Designing a minibinder against a transcriptional antiterminator

The starting design was a 91-residue minibinder that laid two of its helices against a transcriptional antiterminator from Gammaproteobacteria. The structures were all computed, and the verdicts on binding came from those models, not from experiment.

Target sequence: MMPVQPLSCDLHDYIEIACLYSYALKLTLTDSTVINAVAIDTKTSNKQEFIVVKDVKVESGKPEWTDNEHSLVEIPLKSLDKIEALSLNAKFGVIKF

Starting design: VSIDEAGIADPIMMLRFVRANVERLSKDELRRRNFAFMRANADPAETGVEPSDFDDPEFQRGFGEMFDKHYAYAKAKAERRRAERARAAAQ

Predicted structure:
């Protein structure tokens, strides 16, 4: 029995393309936080999938960070509502979760 | 902007092909087979890439650069996946 349904194959592949080509993204989280970041990698830990990003800039939401000049941020895919590609000629415009 | 990458037609198709074969083929063999596969599946209506583009030396160079990125990414993922399977098999 499969656990909770995985992301569709197409969706996951687009996220990997974003990482492979280092897309600039606008990420909207389920708690309504909005950030801009650059896609770096995907990662699986404890059967959860994450997108790893760098150069995080918060558009709205949390104020506590000043460490985004050097840090990679791991964001659980389940916490994402939407990803928008900001890079020119990106292979997707919007991924909705 | 990676115009050569956009001009090769289908990075999803390359991603899937390379991921499926990276563990069992050498890099050179995978490149050769991927090139032939992408040429055979070129869809000008979808991408603007004609099969004849695959004969252009500049297109071939761009293909090679794109392939190198895909291979490196897929190889790293396959190595991580192999390590995770080995750990899981030990439980």
């Amino acid at each position: 029995m499969m656990p909770v349904q995985p992301l569709s194959c197409d969706l996951h592949d687009y996220i990997e393309i974003a990482c492979l080509y280092s897309y600039a993204l606008k990420l909207t989280l389920t708690d309504s936080t909005v950030i801009n970041a650059v896609a770096i990698d995907t990662k699986t830990s404890n059967k959860q999938e994450f997108i790893v990003v760098k150069d995080v800039k918060v558009e709205s939401g949390k104020p506590e960070w000043t460490d985004n000049e050097h840090s990679l941020v791991e964001i659980p895919l389940k916490s994402l509502d939407k990803i928008e590609a900001l890079s020119l000629n990106a292979k997707f415009g919007v991924i909705k979760f | 902007v990676s115009i050569d990458e956009a001009g090769i037609a289908d990075p999803i198709m390359m991603l899937r092909f390379v991921r499926a074969n990276v563990e069992r083929l050498s890099k050179d063999e995978l490149r050769r087979r991927n090139f032939a596969f992408m040429r055979a599946n070129a869809d000008p209506a979808e991408t603007g890439v004609e099969p004849s583009d695959f004969d252009d030396p500049e297109f071939q160079r761009g293909f090679g650069e794109m392939f190198d990125k895909h291979y490196a990414y897929a190889k790293a993922k396959a190595e991580r996946r192999r390590a995770e399977r080995a750990r899981a098999a030990a439980q």

On the binder's first helix, Pro11 touched target Lys91, while Ile12 and Leu15 packed around target Asp13 and Ile17. Arg16 formed salt bridges with target Asp10 and Asp13, and Arg19 with Asp13 and Glu16. On the fourth helix, His70 met target Leu20 and Tyr21, and Tyr73 lay across Glu16, Cys19 and Leu20. Lys77 and Arg80 paired with target Asp41, and Lys77 also hydrogen-bonded to Thr42. Each variant changed the binder and was compared with the template, the best design so far.

1. Versus the template, Gly7Ser with Lys69Arg was predicted to bind about equally well. Ser7, in a loop, brushed target Lys91, and Arg69, on the fourth helix, packed against Leu20 and Tyr21, where lysine had only grazed Leu20. The binder shifted and His70 gained packing on Tyr21, but the extra contact brought no clear benefit. Neither change was kept.

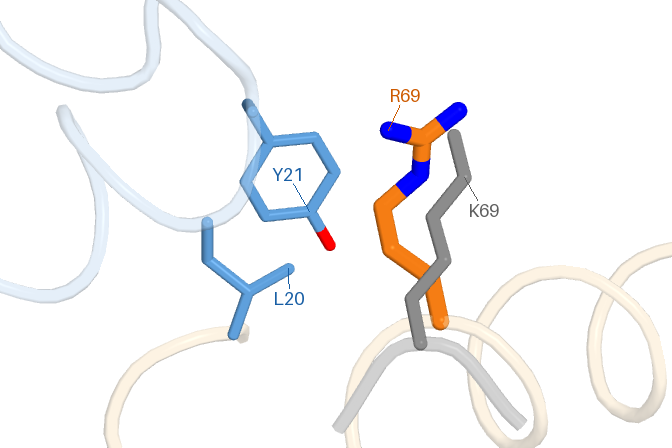
Lys69Arg beside target Leu20 and Tyr21, with the old side chain gray, the new one orange and target residues blue. These views use one predicted model apiece and draw its polar contacts as dashes; a bond that most other predictions lack is treated as absent in the text.

2. The Arg19Glu, Tyr73Glu variant was set against the template, and its predicted binding was far inferior. No reliable arrangement of the complex emerged. Both original residues had engaged target Glu16, so the glutamates probably brought repulsion while sacrificing salt bridges and aromatic packing.

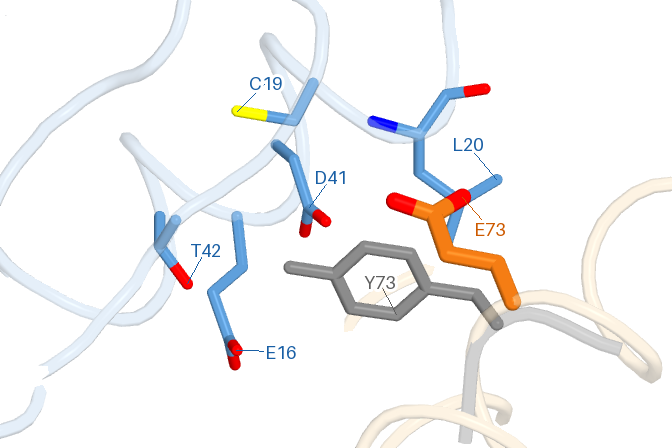
Tyr73Glu, overlaid on the template's pose, near target Glu16, Cys19 and Leu20.

3. Together, Ala6Asp, Arg16Lys, His70Pro and Arg80His greatly reduced predicted affinity, leaving the binder's placement uncertain. Ala6 had made no lasting contact and Lys16 retained a positive charge. Proline, however, could have disrupted the fourth helix where it met target Leu20 and Tyr21, and the mostly neutral His80 would pair poorly with Asp41.

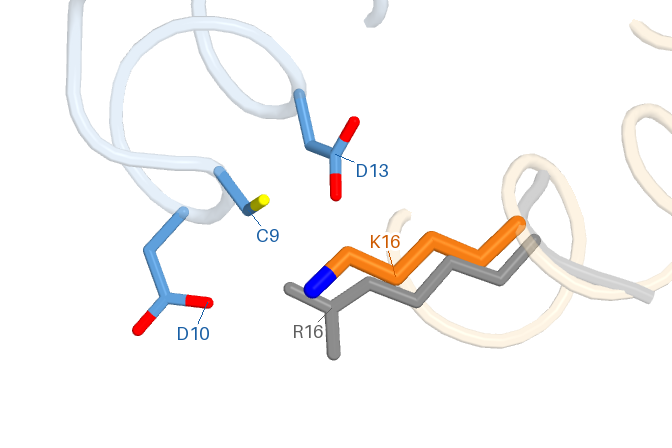
Arg16Lys, superimposed on the template's pose, near target Asp10 and Asp13.

4. For Glu5Met, Arg16Ser, Lys69Glu and Arg80His, the computed verdict was strongly unfavorable. The model gave no trustworthy complex. Glu5 and Lys69 had contributed little contact, so a plausible cause was the removal of two arginines that had bridged to target Asp10, Asp13 and Asp41.

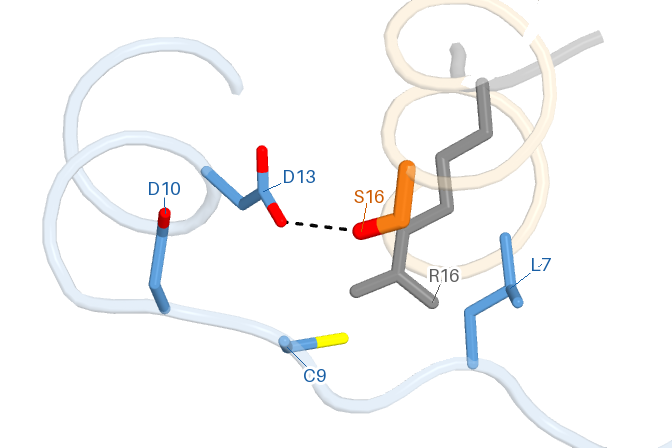
Arg16Ser near target Asp10 and Asp13.

5. The Arg19Asp and Lys69Thr changes compromised predicted affinity. Thr69 packed against target Leu20, but Asp19 made no lasting contact where arginine had bridged Asp13 and Glu16. The binder moved, and Lys77 left Asp41 and Thr42 for Glu16. An acid facing that acidic patch may have unsettled both helices.

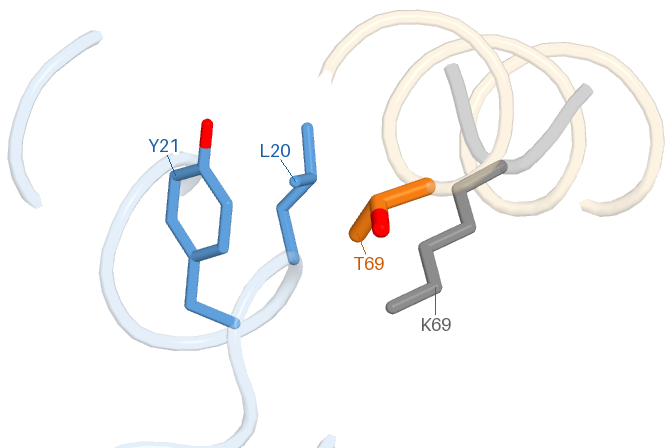
Lys69Thr beside target Leu20 and Tyr21.

6. Compared with the template, Arg16Glu with Lys77Tyr was expected to bind far worse. The binder could not be placed with confidence. One change reversed the charge facing target Asp10 and Asp13, and the other removed the amine that had held Asp41 and Thr42, presumably loosening both ends of the site.

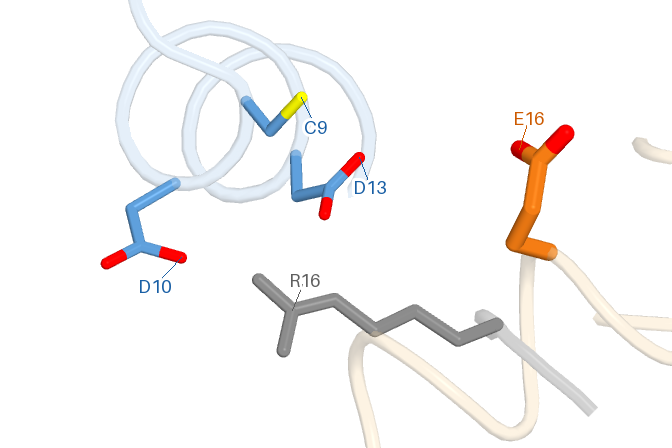
Arg16Glu, laid onto the template's pose, near target Asp10 and Asp13.

7. The variant carrying Pro11Val, Ile12His, Leu15Asn and Lys69Pro proved far inferior in the prediction, with no dependable binding position. Polar side chains replaced the two hydrophobic residues that had covered target Ile17, Pro11 had touched Lys91, and a proline entered the fourth helix. Lost packing or a distorted helix could each have been responsible.

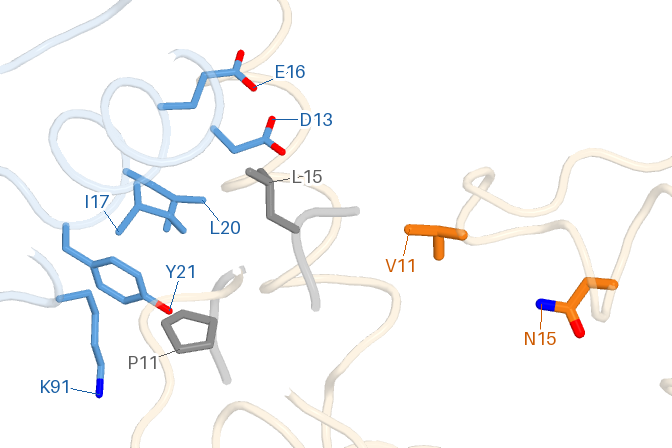
Leu15Asn and Pro11Val, overlaid on the template's pose, near target Asp13, Ile17 and Lys91.

8. Glu5Val, Leu15His, His70Leu and Lys77His sharply lowered modelled affinity, and the complex was again uncertain. Glu5 had been free of steady contact. Histidine probably suited neither the hydrophobic target Ile17 nor the charged Asp41 as well as the originals, while Leu70 could not hydrogen-bond to Tyr21.

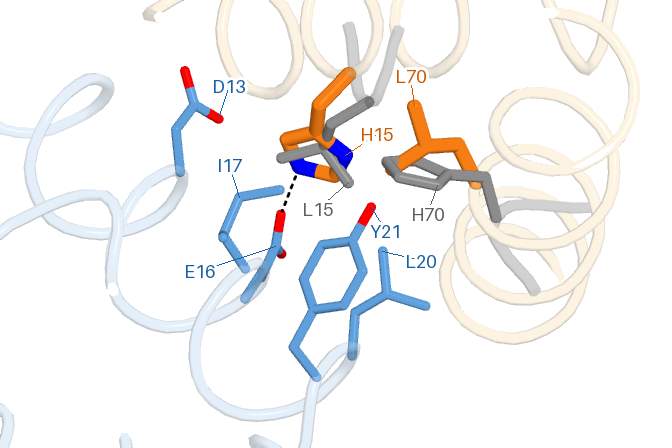
Leu15His and His70Leu near target Ile17, Leu20 and Tyr21.

9. Looking at Ile12Val, Met66Trp, His70Met and Tyr73Trp, the predicted verdict was unfavorable. On the fourth helix, Trp66 packed against and hydrogen-bonded to target Tyr21, which methionine had only skimmed. Trp73 kept the tyrosine's contacts and added Asp41. However, the shorter Val12 lost Ile17, Met70 lost the hydrogen bond to Tyr21, and Leu15 slipped off Asp13. The larger rings apparently did not compensate.

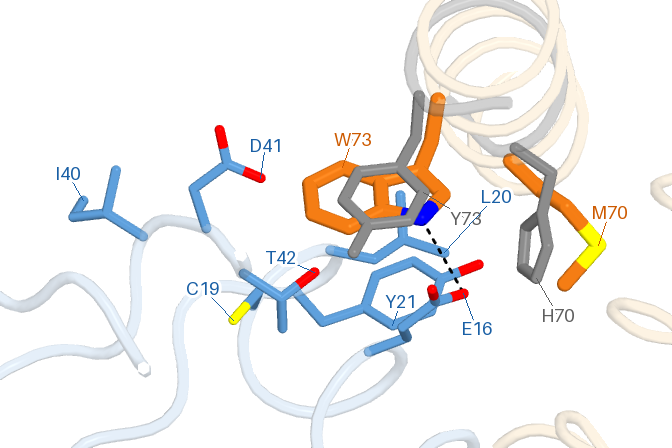
Tyr73Trp and His70Met near target Glu16, Leu20, Tyr21 and Asp41.

10. Lys69His, Lys77Leu, Arg80Tyr and Glu84Ser severely compromised computed affinity. No convincing docked structure resulted. Lys69 and Glu84 had merely grazed target Leu20 and Thr44, so the likelier cause was losing both positive partners of Asp41, along with the hydrogen bonds to Thr42.

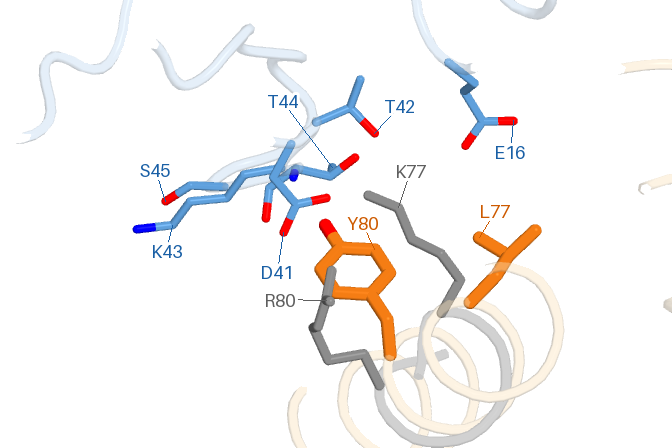
Lys77Leu and Arg80Tyr, superimposed on the template's pose, near target Asp41 and Thr42.

11. Versus the template, Leu15Met with His70Ile was predicted to bind far worse, and its position on the target was unresolved. Methionine is a mild replacement for the leucine at target Asp13 and Ile17, whereas branched isoleucine could not reproduce the histidine's bond to Tyr21. The old contacts did not readily explain so large a drop.

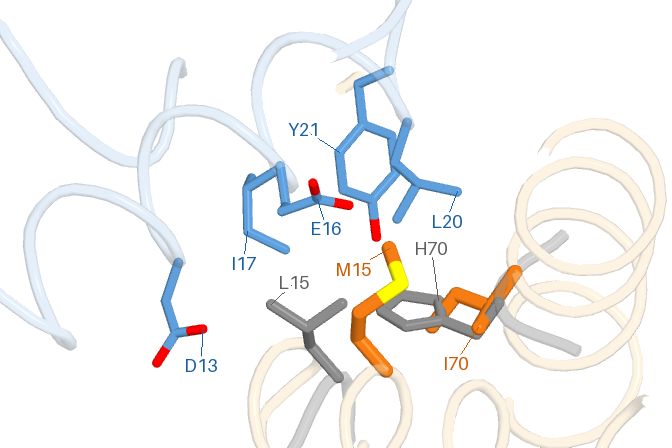
Leu15Met and His70Ile near target Ile17, Leu20 and Tyr21.

12. Set against the template, the Arg16Glu, Arg19Lys variant showed far inferior modelled binding. Lys19 preserved the salt bridges to target Asp13 and Glu16. Glu16 of the binder, though, lost both of the arginine's bridges and pressed its negative charge close to Asp13. That repulsion was the most likely explanation.

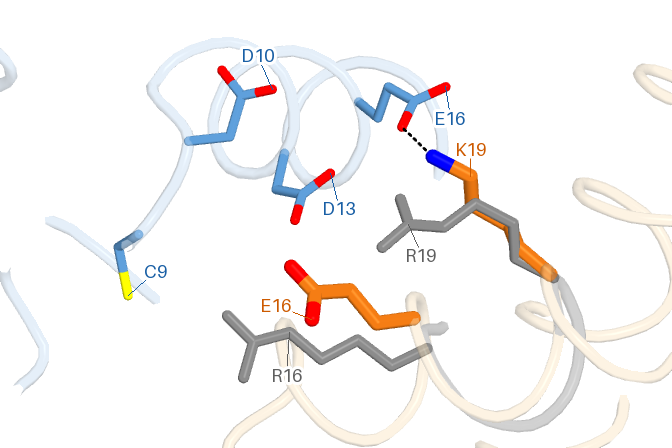
Arg16Glu and Arg19Lys facing target Asp10, Asp13 and Glu16.

13. Asp10Phe with Lys69Arg enhanced predicted affinity, and this variant became the template. Arg69 packed against target Leu20 and Tyr21 and hydrogen-bonded to the Leu20 backbone. Binder position 10, on the first helix, made no lasting contact before or after. Nearby, binder Asp4 and Ala6 gained backbone hydrogen bonds to Lys91, and Ile8 settled on Tyr14, although Pro11 left Lys91 and Ile12 left Asp13. Since Arg69 had brought no clear gain in the first variant, Phe10 may have helped indirectly, by repositioning the binder's N-terminal stretch.

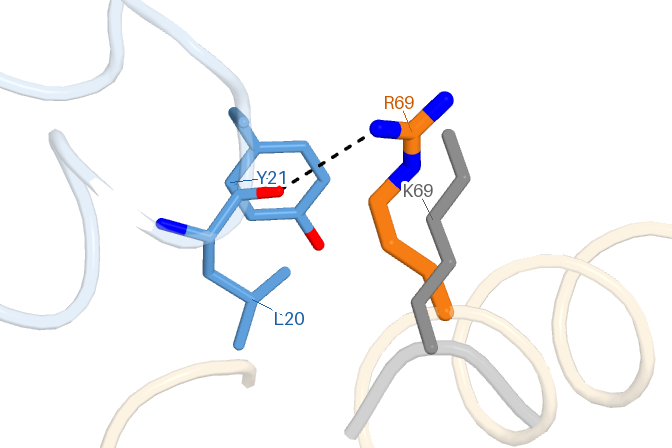
Lys69Arg against target Leu20 and Tyr21.

14. For Glu5Gln with Arg69Lys, the computed verdict was neutral, and the template stood. Gln5 grazed target Lys91 as glutamate had. Lys69 kept Tyr21 but lost both the packing and the hydrogen bond at Leu20, while Ile12 regained Asp13. The arginine's extra contacts therefore seemed dispensable.

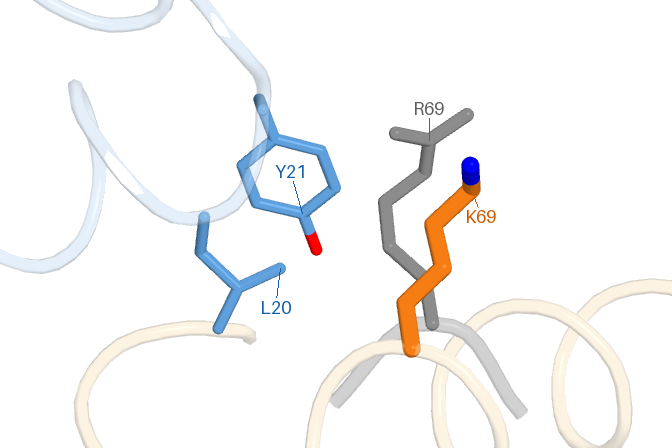
Arg69Lys beside target Leu20 and Tyr21.

15. Glu5Gln, Ala6Gln, Arg19His and Lys77Asn heavily compromised predicted affinity. Gln5 still brushed target Lys91, but Gln6 lost the backbone bond to it. His19 hydrogen-bonded to Glu16 in place of two salt bridges. The short Asn77 scarcely reached Glu16 and Thr42, where lysine had bonded to both and to Asp41. Packing along the first helix also rearranged. Neutral polar groups appeared to be poor substitutes for the charges.

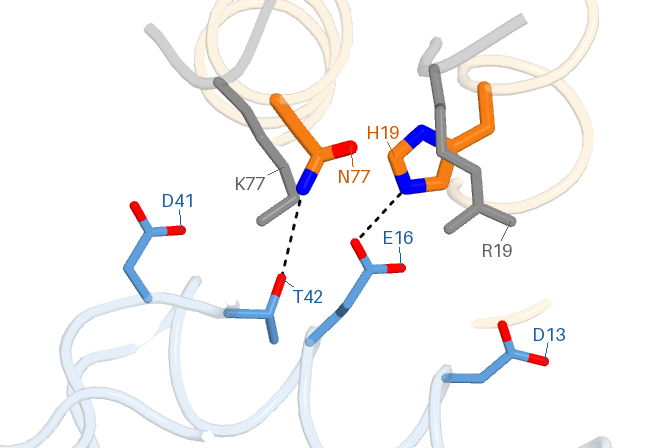
Lys77Asn and Arg19His near target Asp13, Glu16, Asp41 and Thr42.

16. Versus the template, Val1Met, Pro11Asp, Ala74Leu and Ala76Pro together were predicted to bind better, and all were kept. Pro11 had only skimmed target Ile17 and Tyr21. Asp11 packed against both, hydrogen-bonded to Tyr21 and formed a salt bridge with Lys91. Ile12 regained Asp13, while Asp4 lost its bond to Lys91. Position 1, and positions 74 and 76 on the fourth helix, made no lasting contact before or after. An acid meeting a positive charge was the plausible source of the gain, though no variant isolated it.

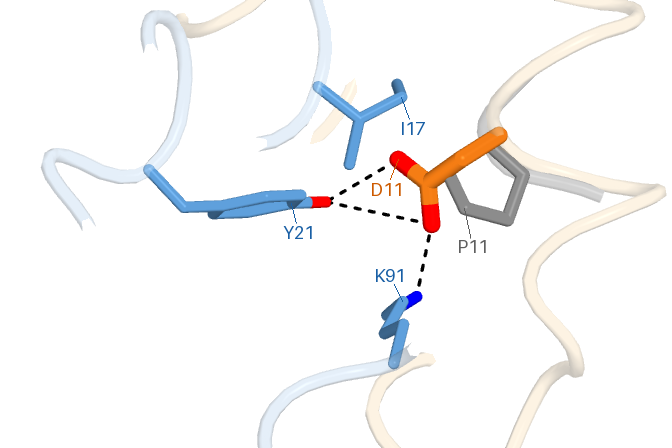
Pro11Asp against target Ile17, Tyr21 and Lys91.

That last variant was the best overall, with a confidently modelled interface and far better predicted binding than the start. It carried Val1Met, Asp10Phe, Pro11Asp, Lys69Arg, Ala74Leu and Ala76Pro.

Final design: MSIDEAGIAFDIMMLRFVRANVERLSKDELRRRNFAFMRANADPAETGVEPSDFDDPEFQRGFGEMFDRHYAYLKPKAERRRAERARAAAQ

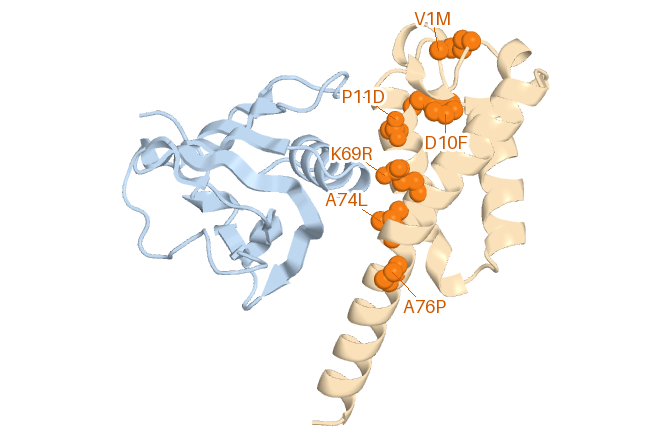
The final complex, with the target pale blue, the binder pale orange and side chains that differ from the start as orange spheres.

The predictions favored long, positive side chains at binder positions 16, 19, 77 and 80, facing target Asp10, Asp13, Glu16 and Asp41. They favored hydrophobic residues at 8, 12 and 15 over target Tyr14, Ile17 and Phe92, with His70 and Tyr73 around Leu20. An acid at 11 suited target Lys91 and Tyr21, and either lysine or arginine served at 69. Because changes came in groups, these preferences remained inferences. The things to avoid were acids facing the target's acidic patch, neutral replacements for the salt-bridging residues, polar groups at 12 and 15, and proline at 69 or 70, even though one was accommodated at 76.